# Shaping a Minibinder Against a Bacterial DUF882 Protein

A tryptophan ends the chain of the target, a bacterial DUF882 domain-containing protein, closing a loop in which arginines alternate with hydrophobic residues. The starting design, a helical minibinder of 66 residues, lay against this loop. All structures and binding outcomes here were computed, and none is an experimental finding.

Target sequence: MHRRRFDRRTILKAAAGGAFLLLSGNAIPREASAGIVPPGPRGKLSLYHTHTGERLSVAYRDVRGRYDPGAVSALNRILRCHYTGEIAEIDLRVIDFIESVERNLGGGKEIHVVSGYRSPEYNAKLLREGRGVARNSLHLQGKAIDLRIPGIRLDSLREAALRLREGGVGYYPGSGFVHIDSGRFRVW

Starting binder: QFDEDLMDPDEAQERFLKKYLTEQVRKGSPEGARLLRAMQAAKNEEELIEAMDEANEAQYRAFLAQ

The predicted pose of the binder on its target:
Amino acid sequence: MHRRRFDRRTILKAAAGGAFLLLSGNAIPREASAGIVPPGPRGKLSLYHTHTGERLSVAYRDVRGRYDPGAVSALNRILRCHYTGEIAEIDLRVIDFIESVERNLGGGKEIHVVSGYRSPEYNAKLLREGRGVARNSLHLQGKAIDLRIPGIRLDSLREAALRLREGGVGYYPGSGFVHIDSGRFRVW
Amino acid sequence: QFDEDLMDPDEAQERFLKKYLTEQVRKGSPEGARLLRAMQAAKNEEELIEAMDEANEAQYRAFLAQ
């Protein structure tokens, strides 16, 4: 029986030419840092996916910053490309980002996900339809989530995300969502 | 659907920052004028991203001061 392994990697660039690749390649390490991570609030999320109708309520990160693999798998599943059904590993930094936003808005709210991972096929479809997506979208990398929170003004959601300065924040009031990503800090 | 919904997020950010900086220039901001000129003078994507990052920091500082 073979075990499946999740493998996250990093790559160097450009900076030193292609061979900078990583010095000896560390796979995504176990969370050995869990023994040195300061205590913090539990990571909990309640999600509703607007395209699939699926709901998930889960505690995915404990007070020591350790992630529950089963909860993370469930998050990857609900955040999959709804068009193709393809599942990707969602960047935990963007999951933590949306958790922090919701907690700073009072907690206990259901986040309505408009889009998580976008498969290349789905992203190409949206580009063809002129839907305001990028060829190199962070959604293609599992690093972005489009969301709203019923009962919270969309501009208030945006402001809460901006104050955290944890990644990119985009404002789409016409479509009724805020884009949040784990890329460099930038606002639009 | 709005035009911004059809626009690449990077193009949306550029449009947002140019609008912000144009208003700052109208208010007589020397920093606004310098930042807008830096975005307009960018010769490639790397220079444009650097100029936009600097402009984004200026806008964010103004947001925090409100």

Each step mutated the best design so far, called the reference, and was compared with it. All mutations were in the binder.

## Step 1: Y60R

The binder's Y60, in helix 3, lay against the target's R165 and F185 and hydrogen-bonded to its L162 backbone. Following Y60R, the target was predicted to be bound less well than by the reference. The variant could not be placed reliably, so the cause stayed uncertain, though it had put a positive charge beside a target arginine.

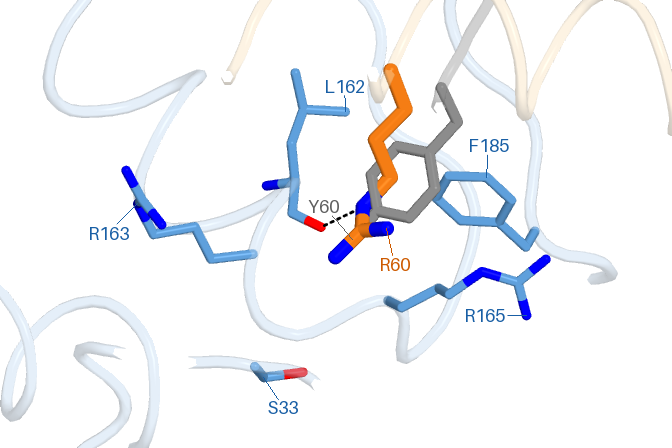
Y60R near target L162, R163, R165 and F185, with the old side chain gray, the new one orange and target residues blue. Each close-up shows one of several predicted models, with close polar atoms joined by dashes; the text counts only contacts that most of the models share.

## Step 2: Y60F

Y60F kept the ring that met the target's R165 and F185 but removed its hydroxyl. In the calculation, this variant underperformed the reference and also lacked a dependable pose. The hydrogen bond to the target backbone may have mattered, since a phenylalanine side chain cannot donate one.

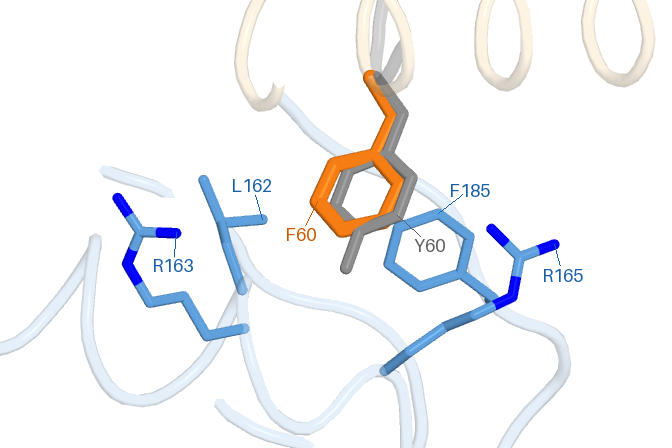
Y60F overlaid on the earlier pose, with target L162, R163, R165 and F185.

## Step 3: Q13N

The binder's Q13, in helix 1, rested on the target's R186 and W188. Shortening it to asparagine brought a predicted improvement in binding, and Q13N entered the reference.

N13 gave up W188, kept R186 and hydrogen-bonded to the target's V187 backbone, which the shorter amide was probably better placed to reach. The binder's E4 and D10 gained salt bridges to target R118 and R184, respectively, while its N56 and Y60 lost their bonds to the V187 and L162 backbones.

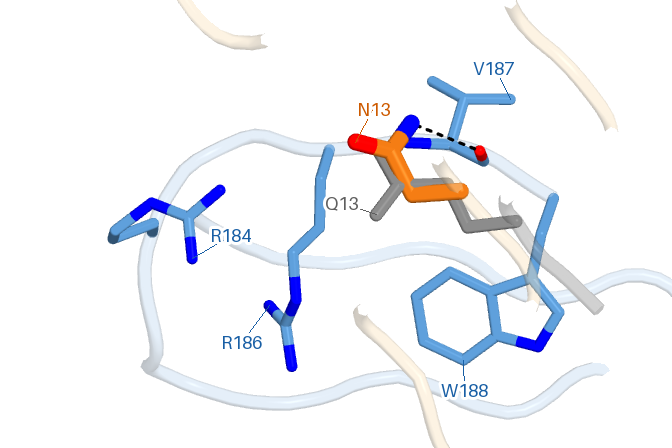
Q13N with target R184, R186, V187 and W188.

## Step 4: Y60R

Y60R was tried on the new reference, where the tyrosine bonded to the target's R163 backbone and still lay on R165 and F185. The computed advantage went to the reference.

R60 kept those neighbors and bonded to the backbones of both L162 and R163. Elsewhere the binder lost its E4 salt bridge and the contact of F63 with target R163, which may have outweighed the gains.

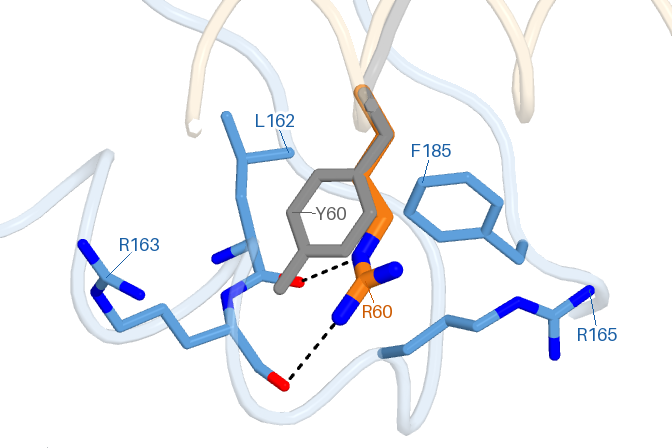
Y60R with target L162, R163, R165 and F185, the old binder overlaid on the new pose.

## Step 5: D53W

The binder's D53, in helix 3, formed a salt bridge with the target's R184. After D53W, modelled binding was weaker than the reference's. The tryptophan found no lasting partner, and the binder's I49 also lost touch with R184. A bulky neutral ring was apparently a poor substitute for the charge pair.

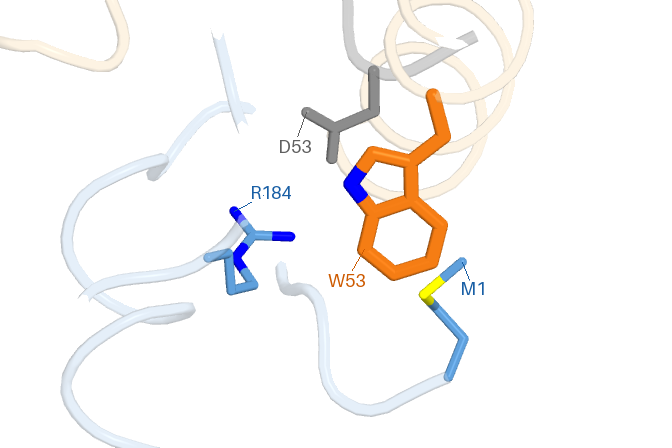
D53W with target M1 and R184.

## Step 6: D8T

The binder's D8, in the loop before helix 1, only grazed the target's A134. The D8T variant fell short of the reference in the prediction. T8 settled against A134, but the pose shifted, and the binder's D3 and E4 lost contacts with target V114, S115 and R118. The local gain probably did not cover these losses.

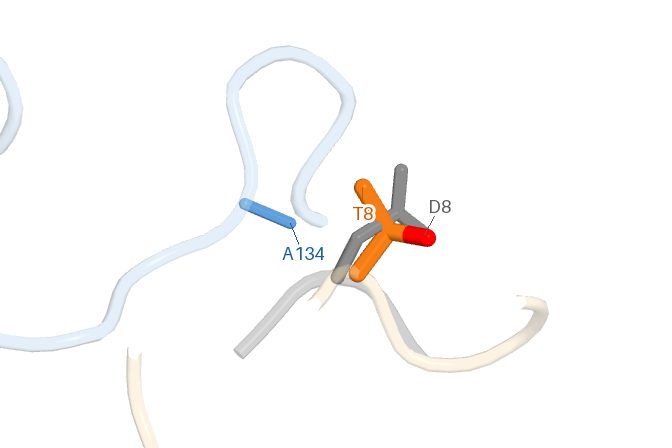
D8T beside target A134.

## Step 7: D10Y

The binder's D10, in helix 1, formed salt bridges with both R184 and R186 of the target. Exchanging it for tyrosine caused a large predicted loss of binding. No trustworthy pose emerged, plausibly because a neutral ring could not replace a carboxylate shared between the arginines.

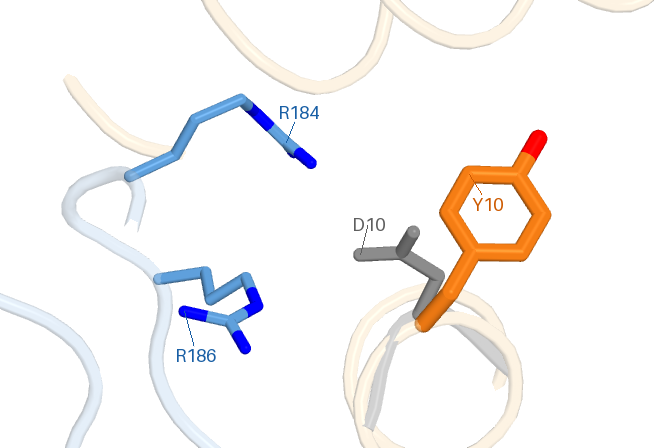
D10Y overlaid on the earlier pose, with target R184 and R186.

## Step 8: D8P, I49F and N56D

These mutations replaced D8, which brushed the target's A134; I49, which leaned on its R184; and N56, which lay against its F185 and R186. The computed comparison favored the reference by a wide margin, and the variant's placement was unresolved. Proline restricts a loop, phenylalanine adds bulk and aspartate removes a hydrogen-bond donor, but their effects could not be separated.

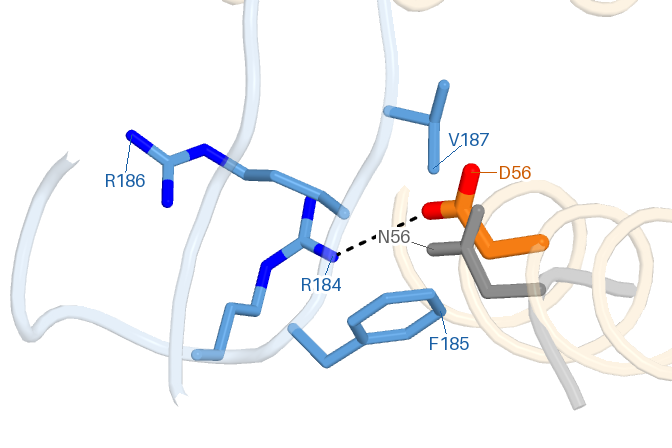
N56D with target R184, F185, R186 and V187.

## Step 9: P9E

The binder's P9, at the start of helix 1, touched only the target's W188. Following P9E, the target was expected to be bound more tightly, and the variant became the reference.

E9 kept W188, reached the target's S137, L138 and H179, and hydrogen-bonded to S137 and the L138 backbone. A longer side chain with a polar tip seemed to suit this site well enough to offset the like charge of target D181 nearby.

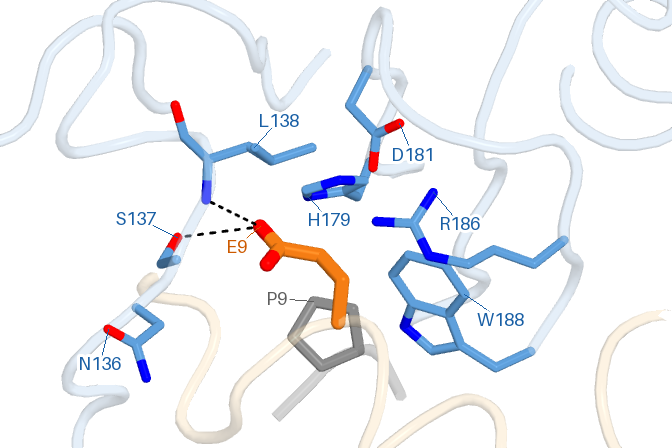
P9E with target S137, L138, H179, D181 and W188.

## Step 10: Q59F

The binder's Q59, in helix 3, rested on the target's V187. The Q59F variant outperformed the reference in the model and replaced it.

F59 spanned the target's V187 and L162, and the binder's N56 regained its bond to the V187 backbone. An aromatic ring probably covered these hydrophobic side chains better than an amide did.

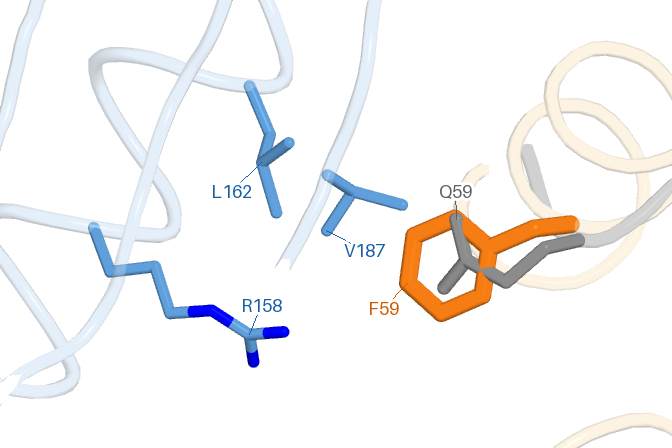
Q59F with target R158, L162 and V187.

## Step 11: M7L

The binder's loop residue M7 made glancing contact with the target's A134 and Y172. Substituting leucine left predicted binding about the same, so the reference stood. L7 only skimmed target G132 and A134, suggesting that neither side chain contributed much in this pose.

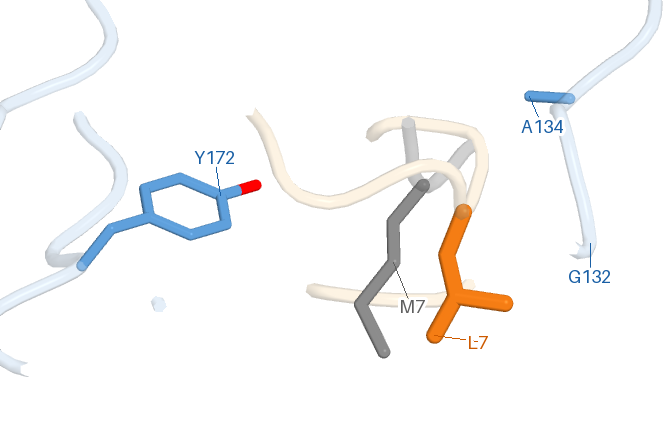
M7L with target G132, A134 and Y172.

## Step 12: L6H

The binder's L6 lay on the target's L126 and shared a backbone hydrogen bond with its A134. L6H against the reference was roughly a computed tie and was not kept. H6 retained L126, but the backbone bond disappeared, as did contacts between binder E4 and target Y122. Binder D5 moved away from the like-charged target D146, perhaps compensating.

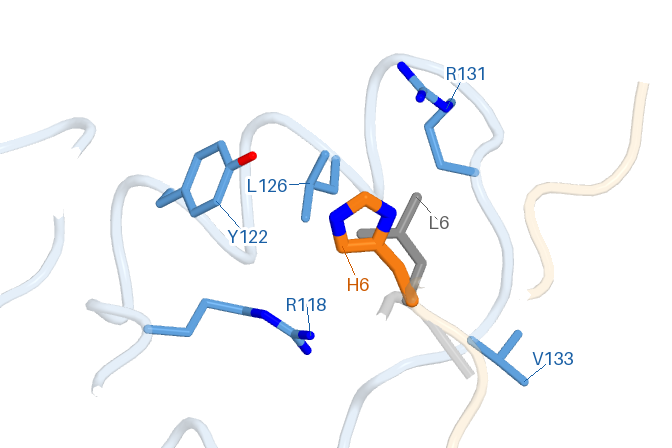
L6H with target Y122, L126, R131 and V133.

## Step 13: F2W

The binder's F2 hydrogen-bonded through its backbone to the target's S175. With F2W, the target was predicted to be bound about equally well, and the reference stayed. W2 lay against target R131 instead, apparently trading one modest contact for another.

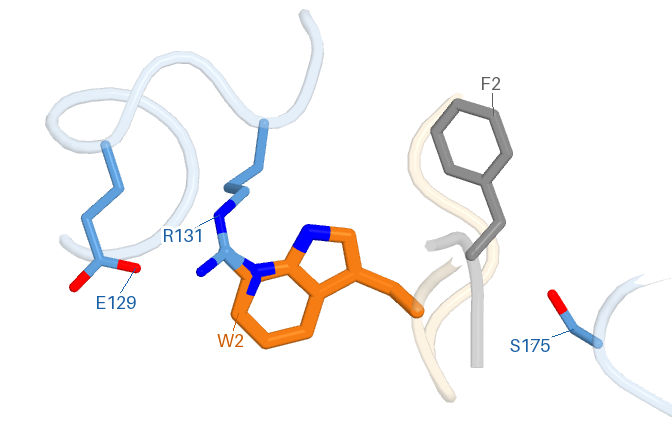
F2W with target E129, R131 and S175.

## Step 14: D3E

The binder's D3 lightly touched the target's V114, S175 and F177. The D3E variant approximately matched the reference in the calculation and was set aside. E3 had no persistent partner, so the earlier contacts were probably worth little.

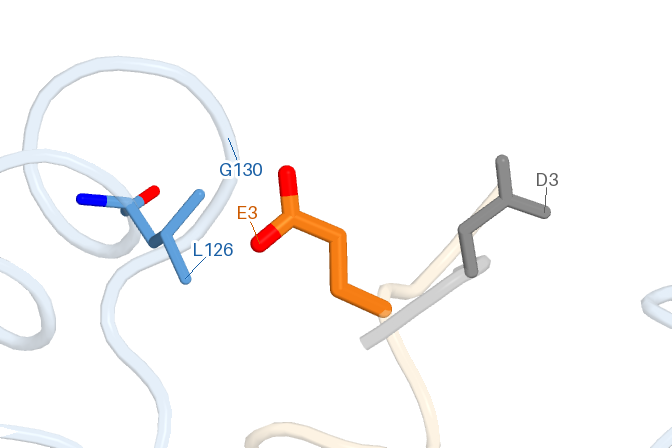
D3E with target L126 and G130, the old binder overlaid on the new pose.

## Step 15: D3N, M7L and Y60R

In the reference, D3 and M7 hardly met the target, while Y60 lay on its R165 and F185 and bonded to its R163 backbone. Together, D3N, M7L and Y60R produced a predicted gain in binding, and all were carried forward.

The pose shifted. N3 only brushed target G132 and V133, but L7 formed backbone-to-backbone hydrogen bonds with target R135 and N136, and binder L6 did so with R135. R60 kept the tyrosine's packing and bonded to the target's L162 and R163 backbones, despite the nearby positive charge of R165.

The new backbone pairing may explain the gain, but no single mutation could be credited. Alone, on earlier references, M7L had been neutral and Y60R unfavorable, and D3N was never isolated.

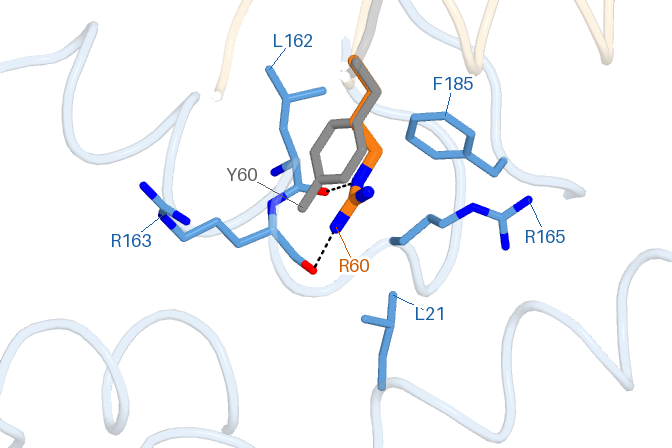
Y60R with target L162, R163, R165 and F185, the old binder overlaid on the new pose.

## Step 16: E9L, D10W and N56Q

These mutations replaced E9, bonded to the target's S137 and L138; D10, paired with its R184 and R186; and N56, bonded to its V187 backbone. The modelled advantage lay heavily with the reference, and the variant had no reliable pose. Losing both carboxylates was a likely cause, consistent with D10Y, although the individual contributions remained unknown.

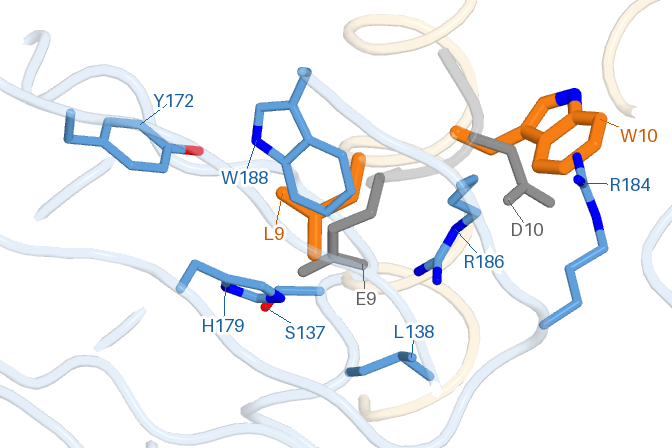
E9L and D10W overlaid on the earlier pose, with target S137, L138, H179, R184, R186 and W188.

## The final design

The best design came from step 15 and carried D3N, M7L, P9E, Q13N, Q59F and Y60R. It was predicted to bind far better than the starting design, with a confidently modelled interface.

Final binder: QFNEDLLDEDEANERFLKKYLTEQVRKGSPEGARLLRAMQAAKNEEELIEAMDEANEAFRRAFLAQ

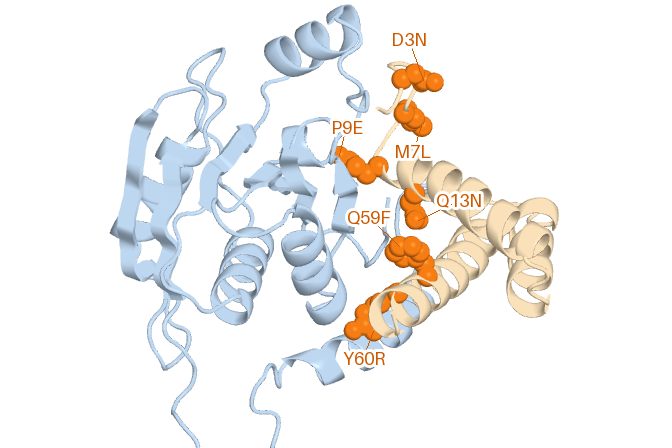
The final complex, with the target pale blue, the binder pale orange and side chains differing from the start shown as orange spheres.

## What the target wanted

The predictions favored a binder that gripped the target's terminal loop with both charge and shape. Aspartates at binder positions 10 and 53 paired with target R184, and D10 also with R186. A glutamate at binder position 9 reached target S137 and L138, and a short amide at 13 met the V187 backbone, as did binder N56.

Hydrophobic packing complemented these bonds. The binder's A12 and F16 covered target W188, its F16 and F59 met V187, and its F63 lay on L162. Binder position 60 seemed to need a long hydrogen-bond donor, with arginine favored only alongside other mutations. Binder positions 6 and 7 contributed largely through backbone pairing, while 2 and 3 tolerated the changes tried.

The predictions argued against replacing D10 or D53 with bulky aromatics, removing the donor at position 60, or accepting a new local contact at the cost of established ones elsewhere.